Client: A methionine wedged between two prolines stands out in a loop of my target, the SnoaL-like domain protein from Crateriforma conspicua.

Target sequence: MNEAEVKATVDRFIDAWNAKDLASFAECFVEDGDFVNVVAQKAEGSDAIAKMHKHAFETVQSKSTLSLERLDIRELSDRLAGVDFWWKVVGSVSPEGEPMPERTGLIYFVIDSDEGKIVSGRNADYSEKRY

Starting nanobody: QVQLQESGGGLVQAGGSLRLSCVASGRISGSPFLVWFRQAPGKERKFVAAIFLGYTYYAESVKGRFTISRDNAKNTVHLQMNSLKPEDTAVYYCHSYDYFKGESYWGKGTQVTVSS

Computed backbone of the complex, before any changes:
């Protein structure tokens, strides 16, 4: 497993998310990748994953910034990494335009370091106090 | 399809308290934005309070007096309104917004009247 390529893959995800660019965001994933968002909705396929984020990038996340808080990489195989991506988002706005507080969470990625692409993502917002 | 039903409105003296409830039926995926709006006679509908993933936000005019909360087990959002003023008199509407799907739903509203 190529750790430098895993880190580069995560950087491309952060850059695409911050650019709010659906095409770049889709390119972060393998064609048949999947993703579960913070509200437990699932998208299957890179295009569906990008489409899932379209409204968010246009509204509540349009001016927000995603940053890396901590990255834990574990080798799963010669080419696959399991990645704990601890994120922070600042600058979100409510649909009504009200400032939202800073949010934190965790995405678990499976990354193919040979392709430099995400196979699978599972996102959780752990800053929620109670559920 | 999501249906929203507000309750708990009524007539109250200034300085008093009311607790509004909004019950959602149908399938709400995850934790959408759940929002209270209000509309005074002849005025535009205005934001009051919202809750999303446990985060809460308030209009400046209600901060410290109103508290929004969610009961996931009952699929219900509440607005606790304390220290009520005549200016709080309005129809209060519950609103649900899923920003991943771009889906928006409105309740029919509940009247709150605060006498001086």
């Amino acid at each position: 497993m190529n750790e430098a390529e895993v880190k580069a893959t995560v950087d491309r995800f952060i850059d695409a998310w911050n650019a709010k660019d659906l095409a770049s965001f889709a390119e972060c994933f393998v064609e048949d990748g999947d993703f579960v968002n913070v509200v437990a909705q699932k998208a299957e396929g890179s295009d569906a994953i990008a489409k899932m984020h379209k409204h968010a990038f246009e509204t509540v996340q349009s001016k927000s910034t995603l940053s890396l808080e901590r990255l834990d990489i574990r080798e799963l195989s010669d080419r696959l990494a399991g990645v704990d991506f601890w994120w922070k988002v600042v600058g979100s706005v409510s649909p009504e335009g009200e400032p939202m507080p800073e949010r934190t969470g965790l995405i678990y990625f499976v990354i193919d370091s040979d392709e430099g692409k995400i196979v699978s993502g599972r996102n959780a917002d752990y800053s929620e106090k109670r559920y | 399809q999501v249906q929203l039903q507000e309750s708990g409105g009524g007539l109250v003296q200034a300085g008093g308290s009311l607790r509004l409830s909004c019950v959602a039926s149908g399938r709400i995926s995850g934790s959408p934005f759940l929002v209270w709006f209000r509309q005074a006679p002849g005025k535009e509908r205005k934001f009051v309070a919202a809750i999303f993933l446990g985060y809460t936000y308030y209009a400046e005019s209600v901060k410290g007096r109103f508290t929004i909360s969610r009961d996931n087990a009952k699929n219900t959002v509440h607005l606790q309104m304390n220290s009520l003023k005549p200016e709080d008199t309005a129809v209060y509407y519950c609103h649900s917004y899923d920003y991943f799907k771009g889906e928006s739903y409105w309740g029919k509203g509940t009247q709150v009247t605060v006498s001086s």

How does the nanobody meet that loop?

Consultant: Every structure and outcome here is computed, with no experiment behind it. Numbering runs sequentially along each chain, not by an antibody scheme. The target's methionine, Met100, meets the binder's Phe33 in CDR1 and Phe52 and Tyr57 in CDR2. The binder's framework residues Phe37 and Phe47 lie against target Glu96, while CDR3 reaches target Asn37, Met52, Ala56 and Val60.

Client: Is the Tyr55Phe and Phe100Asn variant a gain or a loss for binding?

Consultant: A large predicted loss, with no reliable binding position. In CDR2, Tyr55 starts against target Pro101, Arg103 and Asp125 and hydrogen-bonds to Ser127, which phenylalanine's side chain cannot do. In CDR3, Phe100 covers target Asn37, Val38, Val39, Met52 and Ala56, a mostly nonpolar patch that probably suits a small amide poorly. Either mutation could be responsible.

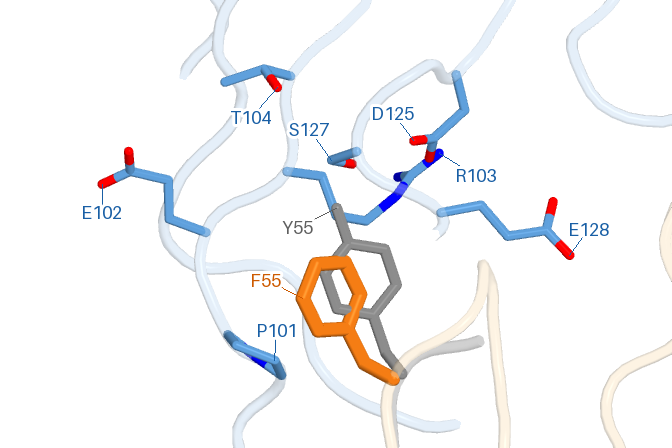
Tyr55Phe laid onto the earlier pose near target Pro101, Arg103 and Ser127, with the old side chain gray, the new one orange and target residues blue. These views use one predicted model apiece and draw its polar contacts as dashes; some don't hold up in repeat predictions, and the text doesn't count them.

Client: Any binding benefit from Tyr55Met with Tyr97Arg?

Consultant: None. The pair is a major predicted liability and leaves the docking uncertain. Methionine lacks Tyr55's ring and hydroxyl, and arginine puts a positive charge where CDR3's Tyr97 rests on target Pro95. Their effects can't be separated.

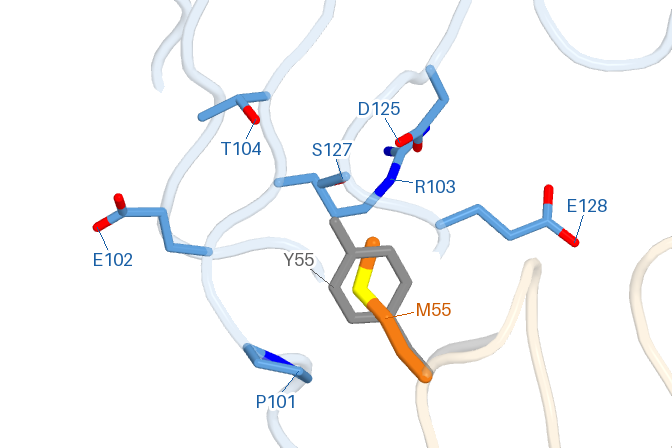
Tyr55Met laid onto the earlier pose near target Pro101, Arg103 and Asp125.

Client: Could Tyr57Pro, Phe100Asn and Gly102Gln cost the binder some of its grip?

Consultant: Yes, the modelled grip loosens greatly, and no dependable complex emerges. Proline removes the ring that meets target Ser94, Met100 and Pro101, and may distort CDR2. Asparagine again replaces a broad nonpolar contact, while glutamine adds bulk where CDR3's Gly102 only grazes target His55.

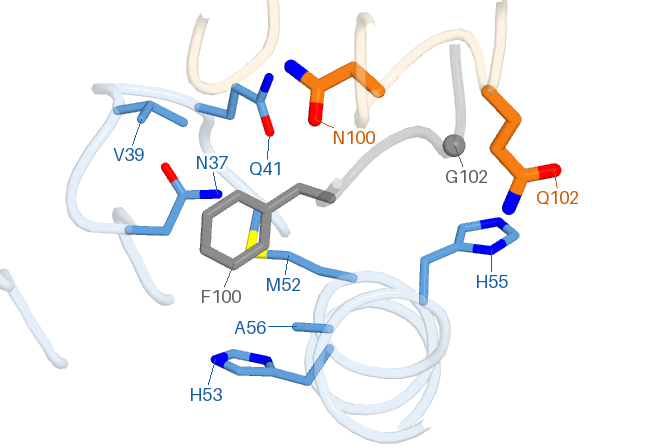
Phe100Asn and Gly102Gln laid onto the earlier pose near target Asn37, Met52 and His55.

Client: Is Phe100Tyr alone a gain or a loss?

Consultant: Seemingly neither; the prediction is a wash. Tyrosine covers the same target residues as phenylalanine, and binder Ser31 picks up target Val39. The patch apparently has room for a hydroxyl without rewarding it. The starting sequence remains the working design.

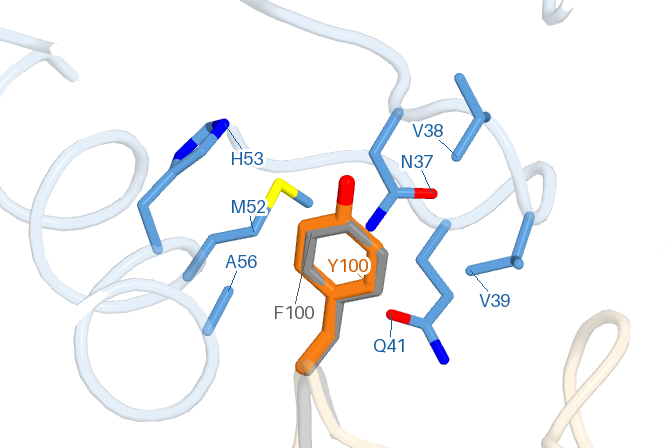
Phe100Tyr beside target Asn37, Val39, Met52 and Ala56.

Client: Any benefit from Ser29Gly, Phe33Tyr and Tyr97Thr?

Consultant: None; predicted binding falls steeply, with no trustworthy pose. Ser29 in CDR1 only brushes target Val39, but Phe33 nestles among target Val60, Ser94, Pro95 and Met100, where a hydroxyl might be awkward to bury. Threonine also removes the ring beside target Pro95, so the cause stays open.

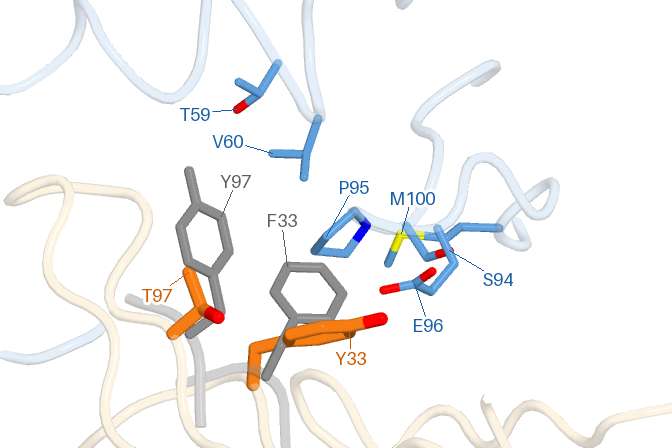
Phe33Tyr and Tyr97Thr near target Val60, Pro95 and Met100.

Client: Could Tyr57Trp with Tyr97Glu weaken the grip?

Consultant: No, the predicted grip tightens, and this becomes the working design. Trp57 keeps target Ser94, Met100 and Pro101, and Glu97 still touches target Pro95. Binder Tyr55 gains a hydrogen bond to the target's Thr104 backbone, while binder Asp98 and Tyr99 lose theirs to target Gln41 and Ala56. A broader ring plausibly covers the proline-rich loop better, though neither mutation is tested alone.

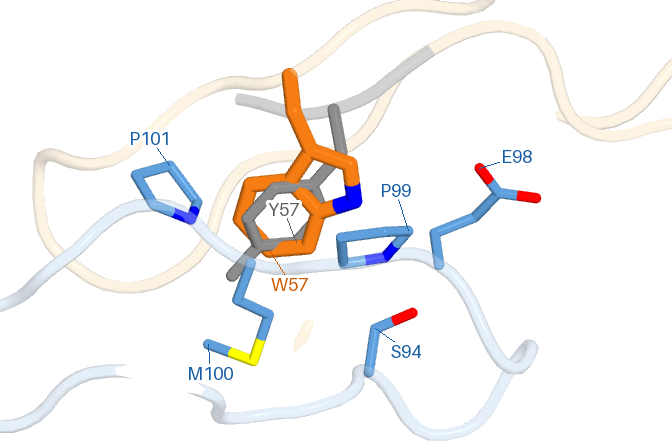
Tyr57Trp against target Ser94, Met100 and Pro101.

Client: Would you call Phe52Met a gain or a loss?

Consultant: A large loss, by the prediction. In the working design Phe52 lies against target Met100 and Arg103, and methionine reaches both too. The bonds to target Gln41 and Ala56 return, but binder Val35 leaves target Glu96, binder Phe100 leaves target Met52, and binder Tyr99 loses a hydrogen bond to target Gln61. I infer that a flat, rigid ring seats the binder better than a flexible chain.

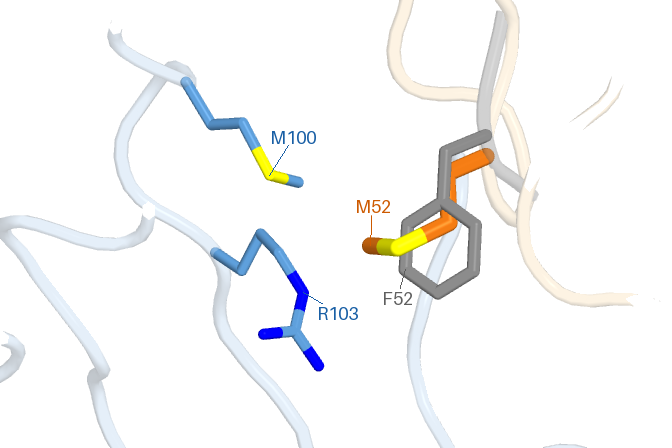
Phe52Met beside target Met100 and Arg103.

Client: Any binding benefit from Lys101Thr?

Consultant: Yes, a predicted benefit, so it joins the working design. The contacts don't explain it: either side chain at this CDR3 position only skims target His55, and binder Tyr55 even loses a hydrogen bond to target Asp125. Perhaps the shorter, branched threonine steadies the loop.

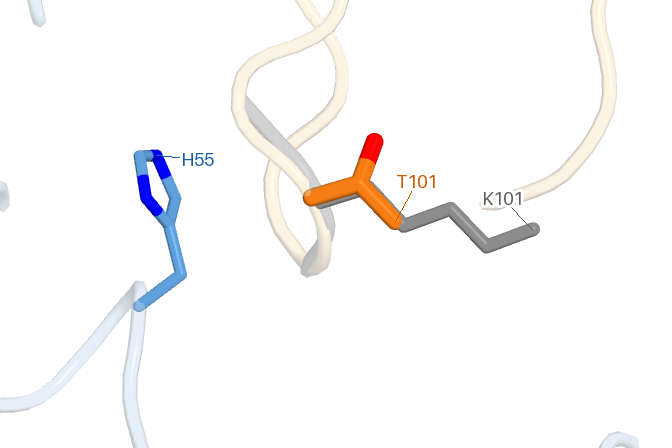
Lys101Thr near target His55.

Client: Could Pro32Ser, Phe52Trp and Phe100Tyr cost some grip?

Consultant: No, the computed grip tightens, and the working design takes all three. Position 32 in CDR1 makes no lasting target contact either way. Trp52 keeps target Met100 and Arg103, and Tyr100 keeps target Asn37 while trading Val39 for Met52. Binder Tyr55 regains its bond to target Asp125, though binder Gly102 loses a backbone bond to target His55. Tryptophan fits the apparent preference for a ring at 52, but the credit can't be divided.

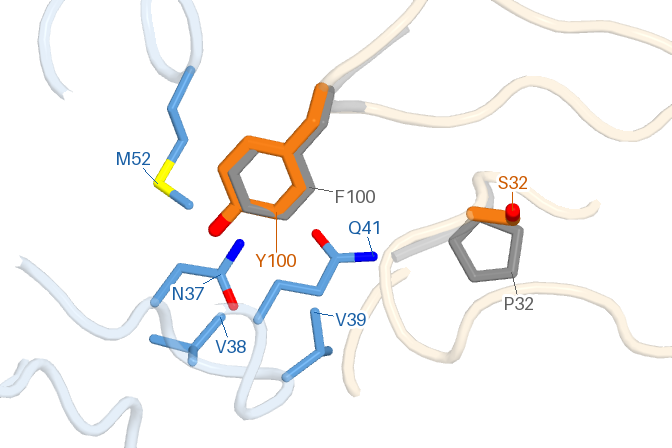
Phe100Tyr and Pro32Ser, shown with target Asn37, Val39 and Met52.

Client: Is Phe33Leu with Tyr99Trp a gain or a loss?

Consultant: Seemingly a heavy loss in predicted binding. Leucine keeps target Pro95 but no longer reaches Val60 or Met100. In CDR3, Trp99 touches those two but gives up target Ala56 and the hydrogen bond to Gln61. Binder Val35 and Trp57 also lose their hold on target Glu96. New contacts from binder Glu97 to target His55 and binder Tyr100 to target Val39 apparently don't compensate.

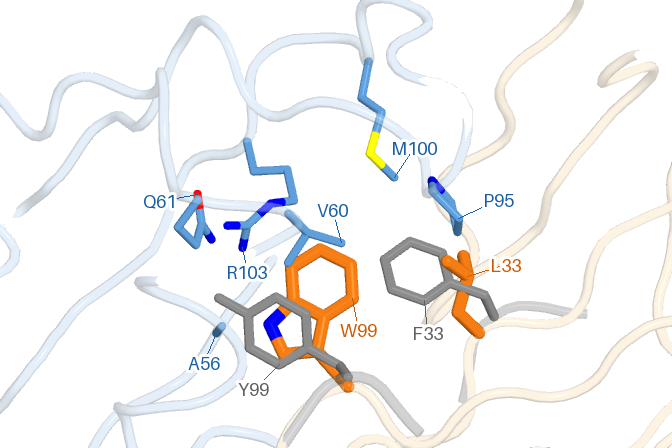
Tyr99Trp and Phe33Leu among target Val60, Gln61, Pro95 and Met100.

Client: Any benefit from Phe33Ser with Gly54Lys?

Consultant: None. It's a predicted liability. In CDR2, Lys54 forms a salt bridge with target Asp125 and leans on Ser127, which glycine hardly reaches. However, Ser33 loses all of the ring's steady contacts, binder Tyr55 leaves target Ser127, and binder Tyr99 lies less snugly against target Gln61. The charge pair probably can't repay the lost nonpolar contact.

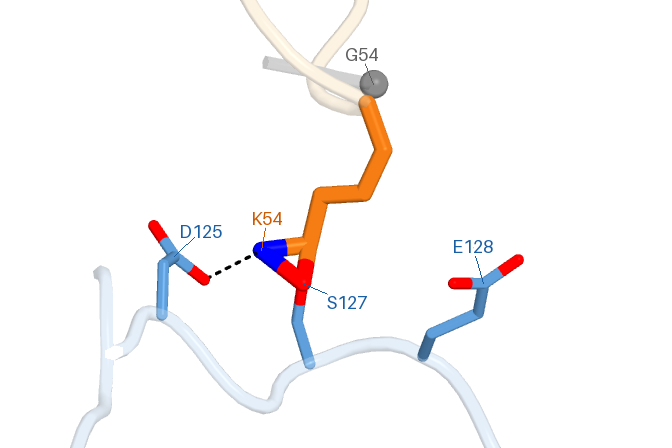
Gly54Lys near target Asp125, Ser127 and Glu128.

Client: Could Tyr55Gly loosen the grip?

Consultant: No, the predicted grip stays about as before, and the working design keeps its tyrosine. Glycine gives up target Pro101, Ser127 and the bond to Asp125, and only grazes Arg103. But binder Leu53 now rests on that arginine and hydrogen-bonds to it through the backbone, which may compensate. So Tyr55 looks dispensable here, a reason not to pin the earlier losses on it.

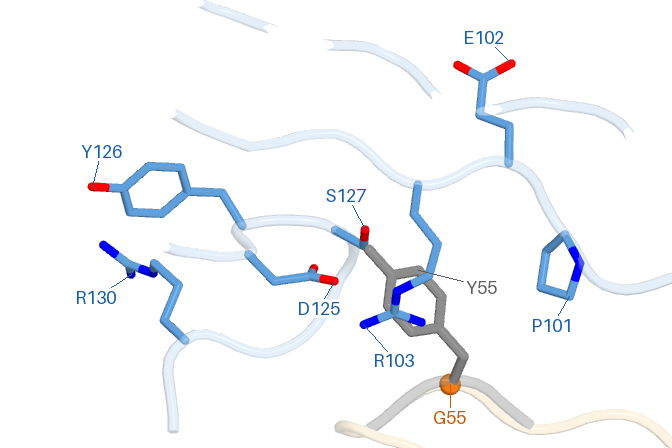
Tyr55Gly near target Pro101, Arg103, Asp125 and Ser127.

Client: Do Ser29Thr, Tyr55Arg and Tyr100Val add up to a gain or a loss?

Consultant: A loss, as modelled. Thr29 drops serine's faint contacts with target Val39 and Gln41. Arg55 forms a salt bridge with target Asp125 and keeps Arg103, but leaves Pro101 and Ser127. Val100 only brushes target Asn37 and Met52, where tyrosine sits firmly. Since position 55 tolerates glycine, I suspect the missing ring at 100, without proof.

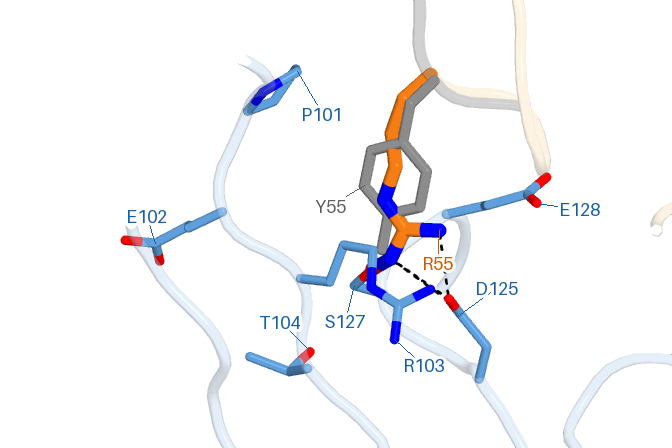
Tyr55Arg near target Arg103, Asp125 and Ser127.

Client: Any binding benefit from Glu97Thr, Asp98Asn and Tyr99Ile?

Consultant: None; they are a serious predicted liability. Thr97 still meets target Pro95, and Asn98, like the aspartate, scarcely reaches target His55. Ile99 keeps target Val60 and makes a backbone bond to Ala56, but loses Gln61. Binder Phe47 and Trp57 lose contacts with target Glu96, and binder Tyr100 leaves target Asn37, suggesting that changes in CDR3 unsettle the wider interface.

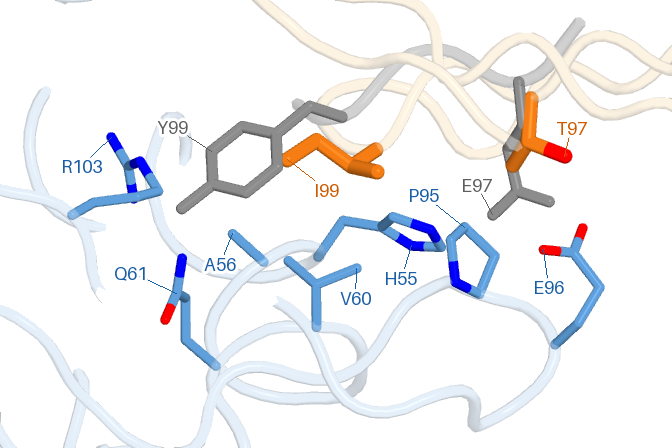
Tyr99Ile and Glu97Thr near target Ala56, Val60, Gln61 and Pro95.

Client: Could Tyr55Thr, Trp57Leu and Tyr99Ser cost some grip?

Consultant: Yes, the predicted grip loosens sharply. Thr55 keeps target Pro101 and Arg103 but loses Ser127 and Asp125. Leu57 keeps target Glu98 and Met100 but loses Ser94, Pro101 and tryptophan's hydrogen bond to Glu96. Ser99 merely skims target Ala56 and Val60. Shrinking three rings at once likely leaves too much surface uncovered, despite a few new contacts nearby.

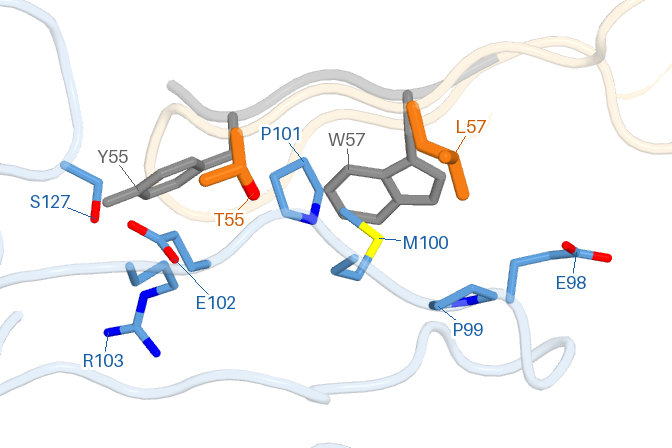
Tyr55Thr and Trp57Leu near target Glu98, Met100, Pro101 and Arg103.

Client: Is Tyr99Ile with Tyr100Phe a gain or a loss?

Consultant: Seemingly a large loss of computed affinity. Ile99 touches target Ala56 and Val60 but again loses Gln61. Phe100 keeps target Asn37 and trades Met52 for Val39, while binder Trp57 slips off target Pro101. Phenylalanine and tyrosine at 100 are about equal in the starting design, so Tyr99Ile is the likelier cause.

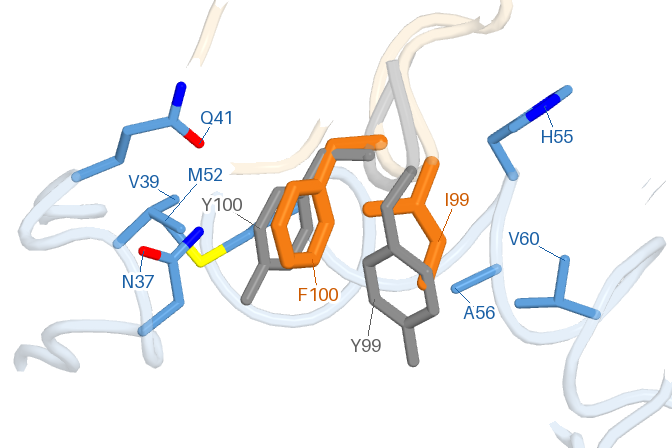
Tyr100Phe and Tyr99Ile near target Asn37, Val39, Ala56 and Val60.

Client: Any benefit from Phe33Ser, Gly54Phe and Thr56Tyr?

Consultant: None, and the predicted penalty is large. Ser33 again abandons target Val60, Pro95 and Met100. The new CDR2 rings find little to hold: Phe54 just grazes target Arg130, and Tyr56, like threonine, hardly touches target Pro101. Binder Val35 and Trp57 also lose target Glu96. Rings at the edge apparently don't replace a central one.

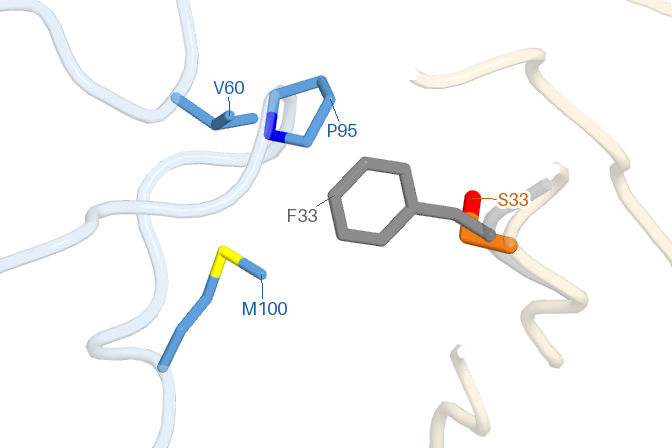
Phe33Ser near target Val60, Pro95 and Met100.

Client: Which design comes out best overall?

Consultant: The one carrying Pro32Ser, Phe52Trp, Tyr57Trp, Tyr97Glu, Phe100Tyr and Lys101Thr. It is predicted to bind far better than the start, with a confidently modelled interface.

Final sequence: QVQLQESGGGLVQAGGSLRLSCVASGRISGSSFLVWFRQAPGKERKFVAAIWLGYTWYAESVKGRFTISRDNAKNTVHLQMNSLKPEDTAVYYCHSEDYYTGESYWGKGTQVTVSS

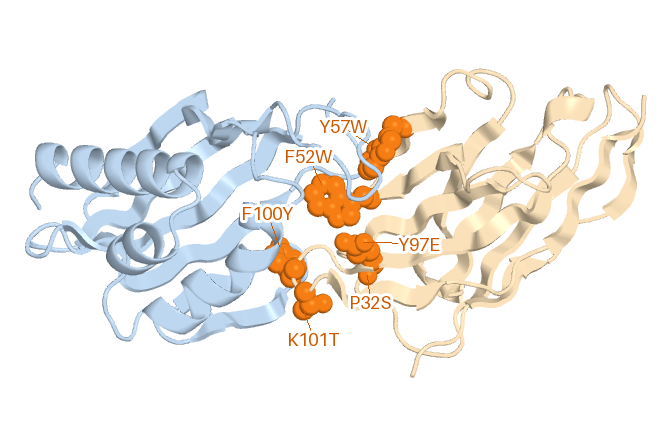
The whole final complex, with the target pale blue, the binder pale orange and side chains that differ from the start as orange spheres.

Client: What does this target want from a binder?

Consultant: The predictions favor aromatic rings around the target's Ser94 to Arg103 stretch: phenylalanine at binder position 33, phenylalanine or tryptophan at 52, and tryptophan at 57, which also hydrogen-bonds to target Glu96. Binder Val35, Phe37 and Phe47 lie against that same glutamate. In CDR3 they favor tyrosine at 99, spanning target Ala56, Val60 and Gln61, either tyrosine or phenylalanine at 100 beside target Asn37, and threonine over lysine at 101. Glutamate suits 97, at least alongside Trp57, and position 55 can shed its side chain.

They disfavor methionine at 52, and variants that replace Phe33 or Tyr99 or remove the ring at 57 or 100, although those mutations always come with others. Avoid giving up a central ring for a salt bridge to target Asp125 or for extra bulk at the rim.